# Sequence variants of a nanobody modelled against a Deinococcus RNA-binding protein

The target is an RNA-binding protein from Deinococcus: MTGRARRAADTVRPAPQEERGDVQDTIDLQDFLKLRGVVETGGEAKFRVQGGEVRLNGEVETRRRKKLRRGDVVEYAGHVLKVDF

The starting binder is a nanobody, numbered sequentially along its chain: EVQLVESGGGLVQPGGSLRLSCAASGFTFSDYNMAWYRQAPGKGRELVAGITTGGAANYADSVKGRFTISRDNAKNTLYLQMNSLRPEDTAVYYCAAFRRGWYSGSGGKEYWGQGTLVTVSS

Predicted complex (target, then binder):
């Protein structure tokens, strides 16, 4: 399922007040990187995050289980990935 | 001028041991996270073990308890001690270096060695 990765544009979304609790509220940073296909395994995600190679909202994030929420921006290996669920 | 040169590969019987080394030059070794990847015939390249600039080690589940990654920043050298080798460990092993700290617009720097072949023959 590839639709989530290609839906980075916030401007096409329905009315935001109806999104409360209708989808997953958070995702771990390591799981997000795997979901978006920029790492192959959880072990690789852990290594890259703990190594300081990932930024969350402009700041280096080293906690692999950091909870991401809708609207967070993850930067890794030249990719800019919005959390859009 | 960046170089990562792997050595220590070879043919070994199942249950045997090998120690891989990766000599690094042309960059500030202590600023880079280091890793061993491997690629078996017909498969994609996979992370075997990684070690951060702070010394935290990470292992693929398939090698935990058998392999040990280490680094010596004074010698600019990365190591992989491989014990209890199995035929499924047969692969080309690559040394890789990844710069700590990401910044927008330039991507991370990464360097790769040419690989050293490990064959575990049953």

All structures and binding outcomes described here come from computational prediction, not from measurement.

(1) The binder changes Asn58Asp in CDR2 and Arg100Ser in CDR3 give a mutant that ranks lower than the starting design, which remains the reference. In that design, Asn58 rests against target Lys46 and Phe47, while Arg100 only grazes target Gly51 and Gly52. The mutant cannot be placed reliably on the target, so its contacts are unknown, and the effects of the two changes cannot be separated.

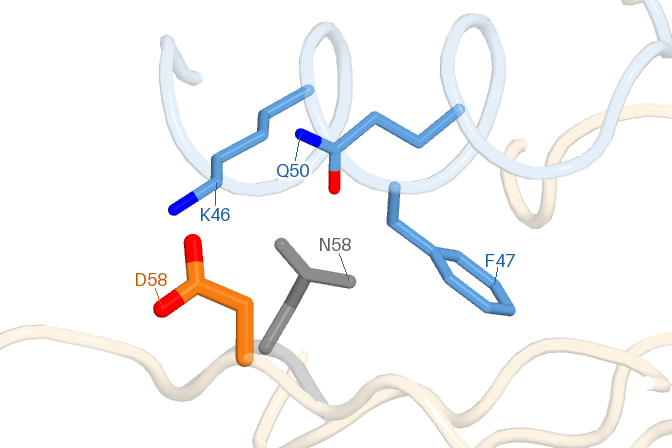
Asn58Asp overlaid on the reference pose, with the old side chain in gray, the new one in orange and target Lys46, Phe47 and Gln50 in blue. Each close-up shows one of several predicted models, with close polar atoms joined by dashes; the text goes by what most predictions agree on, which may be fewer bonds.

(2) Phe98Gln, Arg100Leu and Ser104Gln, all in CDR3, together make a poorer predicted binder, with no dependable model of the complex. In the reference, Phe98 lies against target Phe47, Arg48 and Glu53, whereas Arg100 is peripheral and Ser104 just reaches target Glu75. Exchanging a well-packed aromatic ring for a polar amide is a plausible cause, although it is not tested alone.

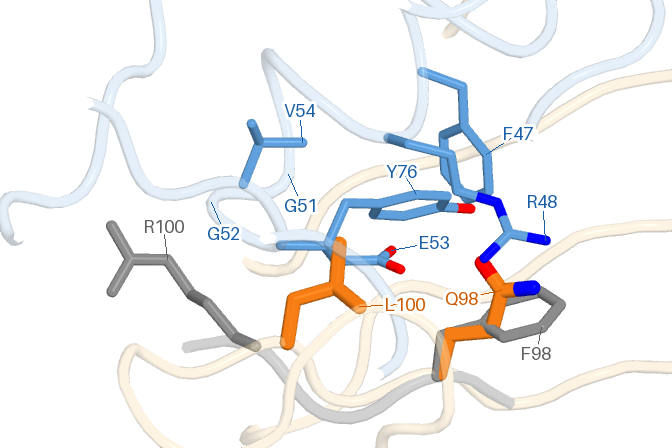
Arg100Leu and Phe98Gln overlaid on the reference pose, near target Phe47, Arg48 and Gly51 to Val54.

(3) Arg100Pro alone ranks far higher and becomes the reference. Like the arginine, the proline makes only light contact with target Gly51 and Gly52, and it also brushes target Glu53. Further along CDR3, binder Trp102 gains packing against target Gly52 and Val60. Because proline restricts backbone rotation, the benefit may come from holding the loop in a shape that suits this surface.

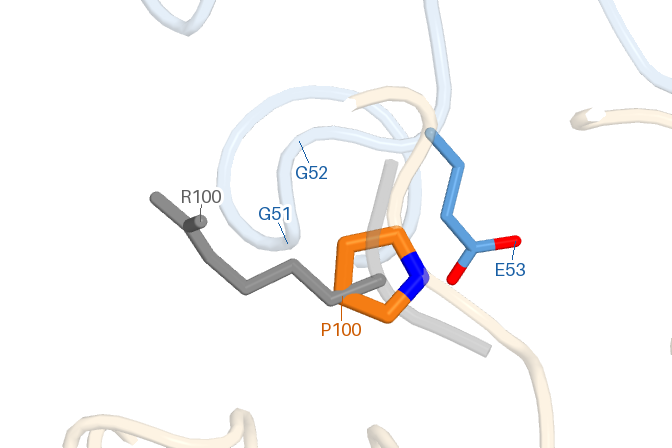
Arg100Pro beside target Gly51, Gly52 and Glu53.

(4) The CDR3 combination of Phe98Arg, Gly101Pro and Lys109Tyr is predicted to be strongly deleterious and is set aside. No reliable binding mode emerges, but the reference suggests two liabilities. Arginine at 98 would put a positive charge where the phenyl ring meets target Arg48. The Gly101 backbone hydrogen bonds to target Gly52 and Arg55, an arrangement that proline, lacking an amide hydrogen, could disrupt. Lys109 has no persistent target contact to lose.

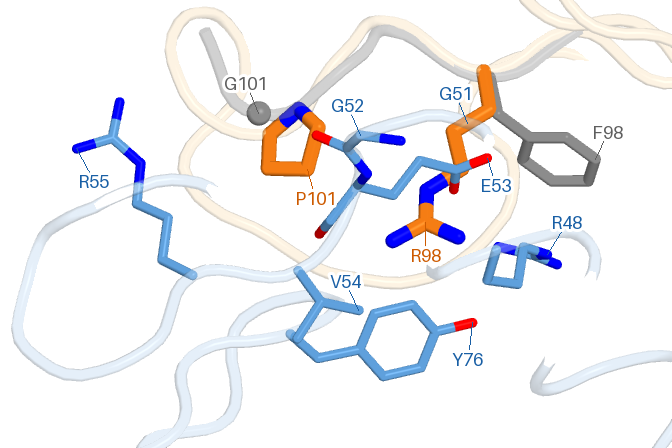
Gly101Pro and Phe98Arg overlaid on the reference pose, near target Arg48 and Gly51 to Arg55.

(5) With Ala35Ser in CDR1 and Phe98Trp and Gly107Leu in CDR3, the mutant is far inferior by the score, and its placement is uncertain. In the reference, Ala35 and Phe98 both sit against target Phe47, while Gly107 makes no lasting contact. A hydroxyl at 35 or a larger ring at 98 might fit poorly around that phenylalanine, but neither can be singled out.

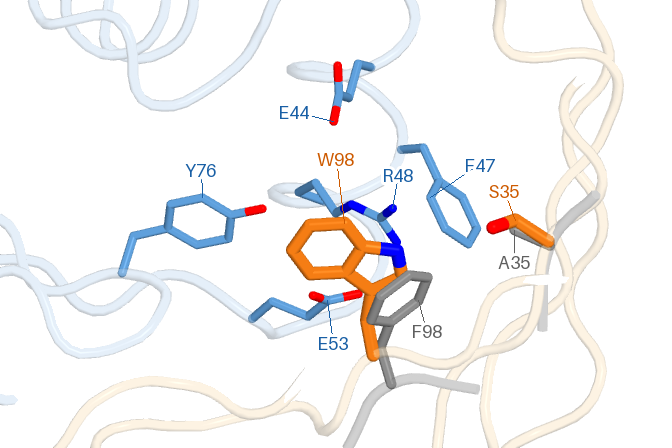
Phe98Trp and Ala35Ser with target Glu44, Phe47, Arg48, Glu53 and Tyr76.

(6) Phe98Ile by itself gives a much poorer predicted binder. Isoleucine keeps the contacts with target Phe47 and Glu53 but no longer packs against target Arg48, and binder Asn33 loses its hydrogen bond to target Glu53. Binder Glu110 forms a salt bridge with target Arg48 but also approaches the like charge of target Glu53. Hydrophobicity alone thus seems insufficient at 98, perhaps because a branched side chain cannot cover the same surface as a flat ring.

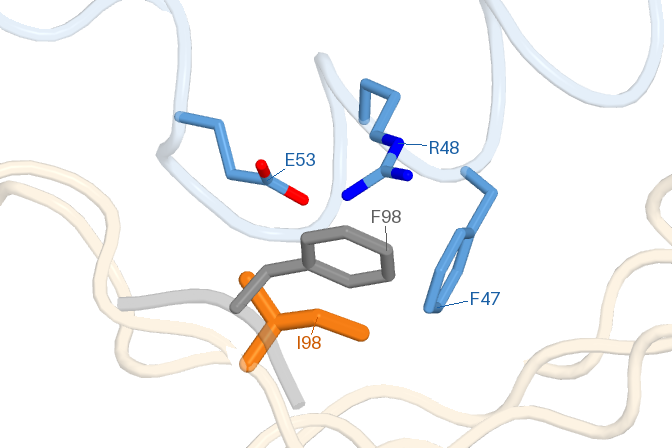
Phe98Ile among target Phe47, Arg48 and Glu53.

(7) Pro100Asn with Trp102Thr, both in CDR3, ranks lower than the reference. Asn100 still skims target Gly51 and Gly52. However, Trp102 lies across target Gly51, Gly52 and Val60, and the small threonine makes no consistent contact in its place. Glycines leave backbone exposed for a broad ring to cover, so the cost may reflect this lost packing, a more flexible binder loop, or both.

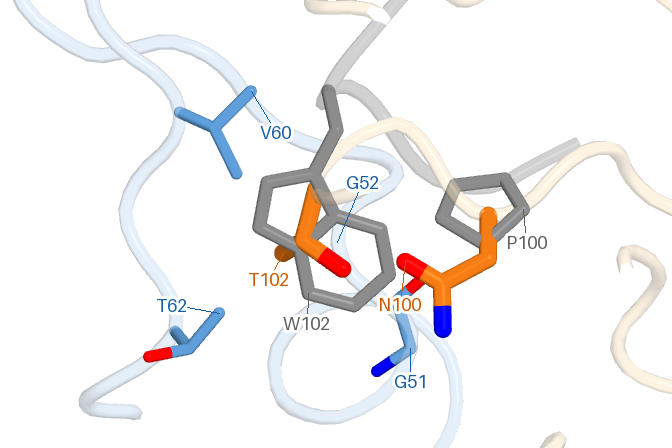
Trp102Thr and Pro100Asn, with the reference binder overlaid on the mutant pose, near target Gly51, Gly52, Val60 and Thr62.

(8) Pairing Asn33Tyr in CDR1 with Arg99Lys in CDR3 is predicted to be highly deleterious. Asn33 fits against target Phe47 and Gly51 and hydrogen bonds to the Gly51 backbone and to target Glu53, which binder Arg99 scarcely reaches. The mutant has no trustworthy pose. A bulky tyrosine may be unable to reproduce the close polar contacts of asparagine, though a contribution from the lysine is not excluded.

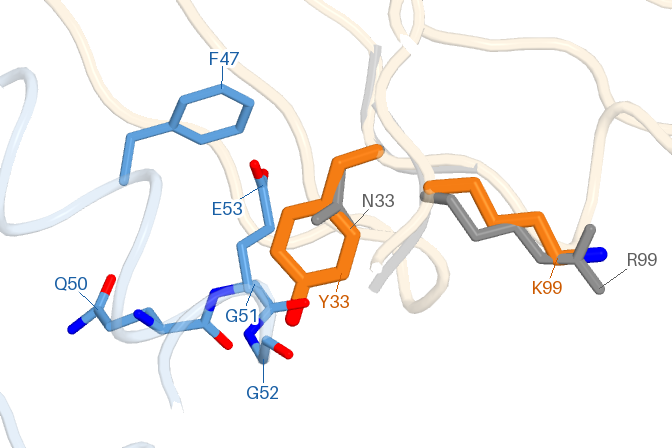
Asn33Tyr and Arg99Lys overlaid on the reference pose, near target Phe47 and Gln50 to Glu53.

(9) The single change Phe98Glu ranks far lower, and the complex is no longer modelled with confidence. Glutamate might in principle pair with target Arg48, but the ring it replaces also touches target Phe47 and Glu53. A carboxylate here would probably sacrifice nonpolar packing while sitting beside another negative charge.

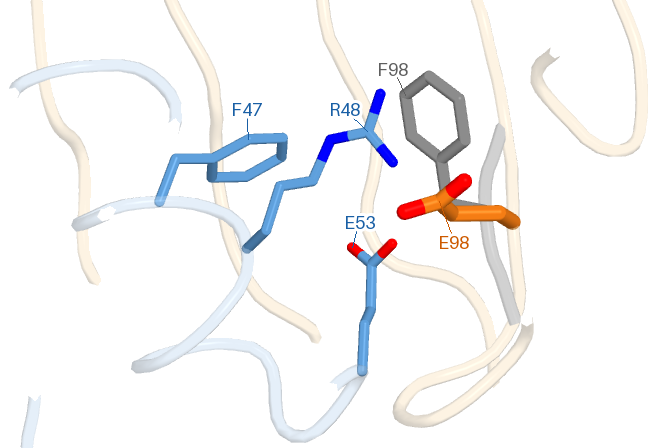
Phe98Glu overlaid on the reference pose, with target Phe47, Arg48 and Glu53.

(10) A mutant carrying Asn58Gly, Phe98Val and Gly101Arg is a far poorer predicted binder, with no well-defined position on the target. The first two changes trim side chains that contact target Phe47 in the reference. The third adds a positive charge where the binder backbone bonds to target Gly52 and Arg55. Lost packing and repulsion from that arginine are both possible explanations.

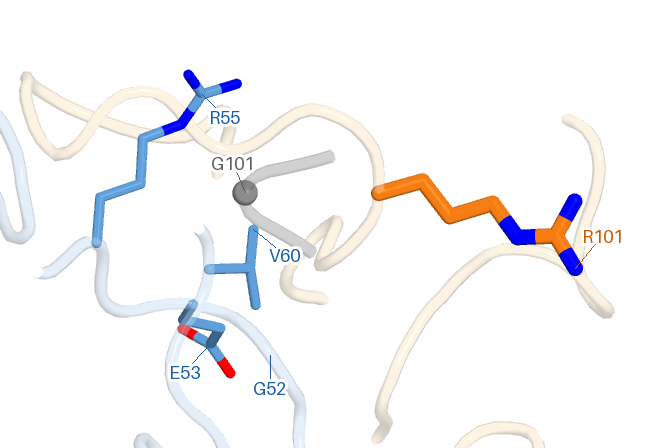
Gly101Arg overlaid on the reference pose, with target Gly52, Glu53, Arg55 and Val60.

(11) Arg99Thr in CDR3 is inferior by the score and is not kept. Both the old and the new residue make only marginal contact with target Glu53, so the contacts do not explain the result.

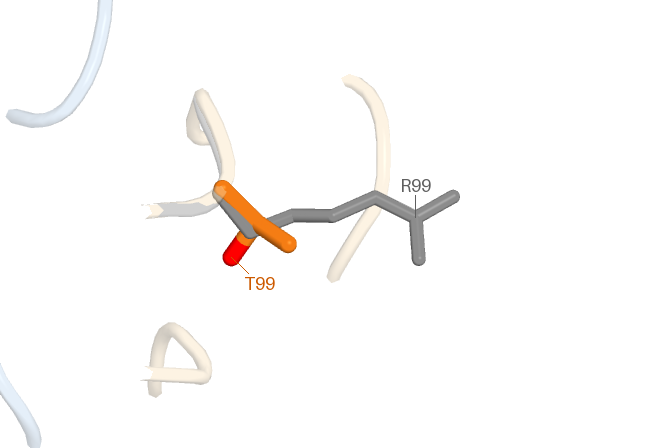
Arg99Thr, with the reference binder overlaid on the mutant pose and no target residue near enough to be drawn.

(12) Thr53Val and Asn58Gly in CDR2, combined with Phe98Ile, rank far lower and leave the binding mode unresolved. Binder Thr53 has no regular contact with the target, whereas Asn58 and Phe98 both meet target Phe47. Phe98Ile is already very costly alone (mutant 6), and the CDR2 changes do not rescue it.

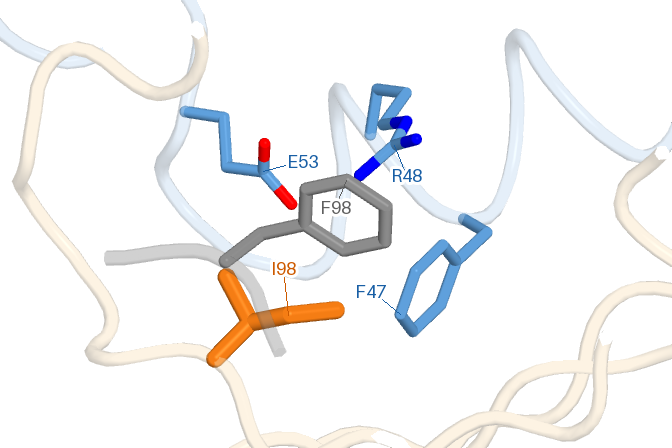
Phe98Ile shown with target Phe47, Arg48 and Glu53.

(13) Asn58Asp, now on its own, is predicted to be deleterious, so the Arg100Pro mutant remains the reference. The aspartate lies against target Lys46 and forms a salt bridge with it, but gives up the contact that asparagine makes with target Phe47. Binder Ala35 and Thr52 also lose their packing against Phe47, as does binder Asn33 against target Gly51. The new charge pair apparently fails to compensate for a looser fit around the target helix.

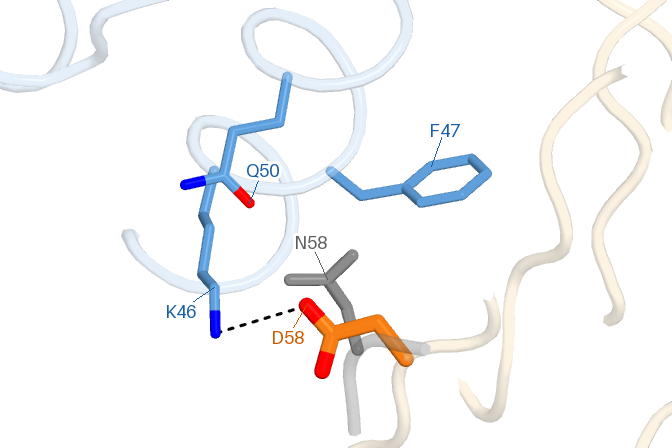
Asn58Asp beside target Lys46, Phe47 and Gln50.

(14) Ala57Pro in CDR2, with Arg99Pro and Gly101Leu in CDR3, gives a better predicted binder, and all three changes pass into the reference. Leu101 keeps the backbone-to-backbone hydrogen bond with target Gly52. It lacks the glycine's bond to target Arg55, but its side chain spreads over target Glu53, Val54, Arg55 and Val60. Position 57 still makes no sustained contact, and position 99 still only grazes target Glu53. The leucine packing is the most visible gain, but the prolines may also help by stiffening their loops, and no mutant separates these effects.

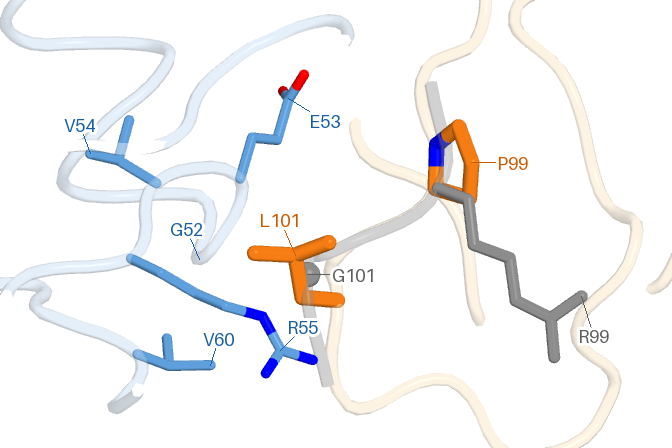
Gly101Leu and Arg99Pro with target Gly52 to Arg55 and Val60.

(15) The CDR2 pair Ile51Leu and Asn58Ser is superior by the score and is adopted as the reference. Either residue at binder position 51 touches target Phe47 only lightly. Ser58 preserves the packing against target Lys46 and Phe47 and adds a hydrogen bond to the Phe47 backbone, while the backbone of binder Pro57 gains one to Lys46. In exchange, target Glu53 loses its hydrogen bond with binder Asn33 and its packing with binder Phe98, and binder Tyr37 no longer packs against target Glu44. The shorter serine may let CDR2 settle closer to the helix, although the leucine could share in the effect.

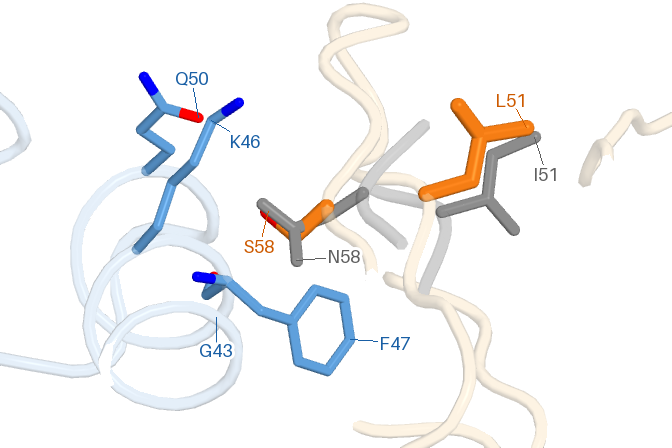
Asn58Ser and Ile51Leu with target Gly43, Lys46, Phe47 and Gln50.

(16) Ser58Gly ranks far lower than the reference and is not retained. The serine's packing against target Lys46 and Phe47 and its hydrogen bond to the Phe47 backbone disappear, as does the bond from binder Pro57 to Lys46. This suggests that a small polar side chain at 58 anchors the neighbouring stretch of CDR2, which the more flexible glycine cannot do.

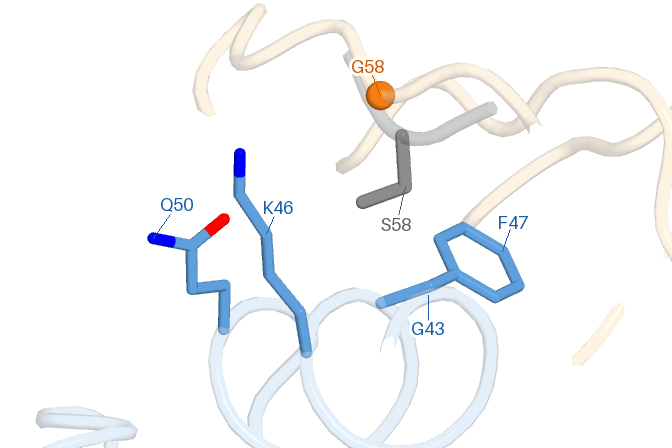
Ser58Gly with target Gly43, Lys46, Phe47 and Gln50.

The best design overall is mutant 15, which ranks far higher than the starting nanobody and carries Ile51Leu, Ala57Pro, Asn58Ser, Arg99Pro, Arg100Pro and Gly101Leu. Its interface is predicted with confidence.

Its sequence is: EVQLVESGGGLVQPGGSLRLSCAASGFTFSDYNMAWYRQAPGKGRELVAGLTTGGAPSYADSVKGRFTISRDNAKNTLYLQMNSLRPEDTAVYYCAAFPPLWYSGSGGKEYWGQGTLVTVSS

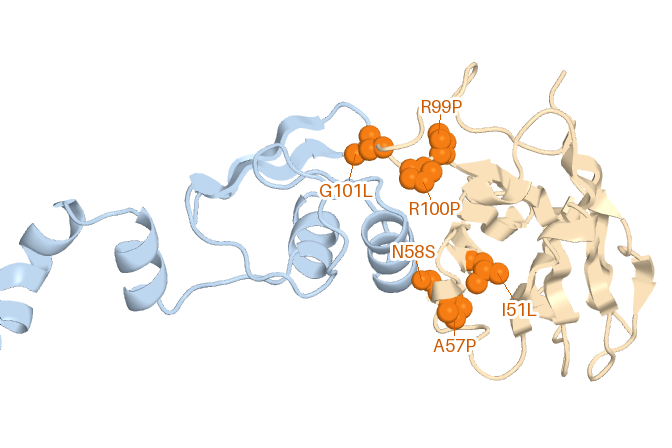
The whole final complex, with the target in pale blue, the binder in pale orange and the side chains that differ from the start as orange spheres.

The predictions favor a binder that closely surrounds Phe47 on the target helix, here using binder Asn33, Ala35, Leu47, Thr52, Ser58 and Phe98. Phenylalanine is preferred at 98: isoleucine and glutamate each rank far lower, as do combinations containing arginine, tryptophan or valine, and one containing glutamine also ranks lower. Position 58 is best served by a small, neutral hydrogen-bonding side chain, with serine in the top design and both aspartate and glycine disfavored. Polar contacts border this core, from binder Asn33 to the backbone of target Gly51 and from framework Tyr37 to target Glu44 and Arg48. Binder Tyr37, Leu47 and Thr52 are never varied, and Asn33 and Ala35 change only in combinations, so their roles rest largely on the modelled contacts.

Against the target loop residues Gly52 to Arg55 and Val60, the predictions favor a CDR3 with proline at 100, a residue at 101 that keeps the backbone hydrogen bond to target Gly52, and large nonpolar side chains such as Leu101 and Trp102. Of these, only the proline's benefit is shown by a single change. Proline or arginine at 101, threonine at 102 and tyrosine at 33 occur only in lower-ranking combinations and warrant caution, and threonine at 99 ranks lower on its own. Above all, the predictions argue against giving up packing around target Phe47 and Arg48, even in return for a new salt bridge.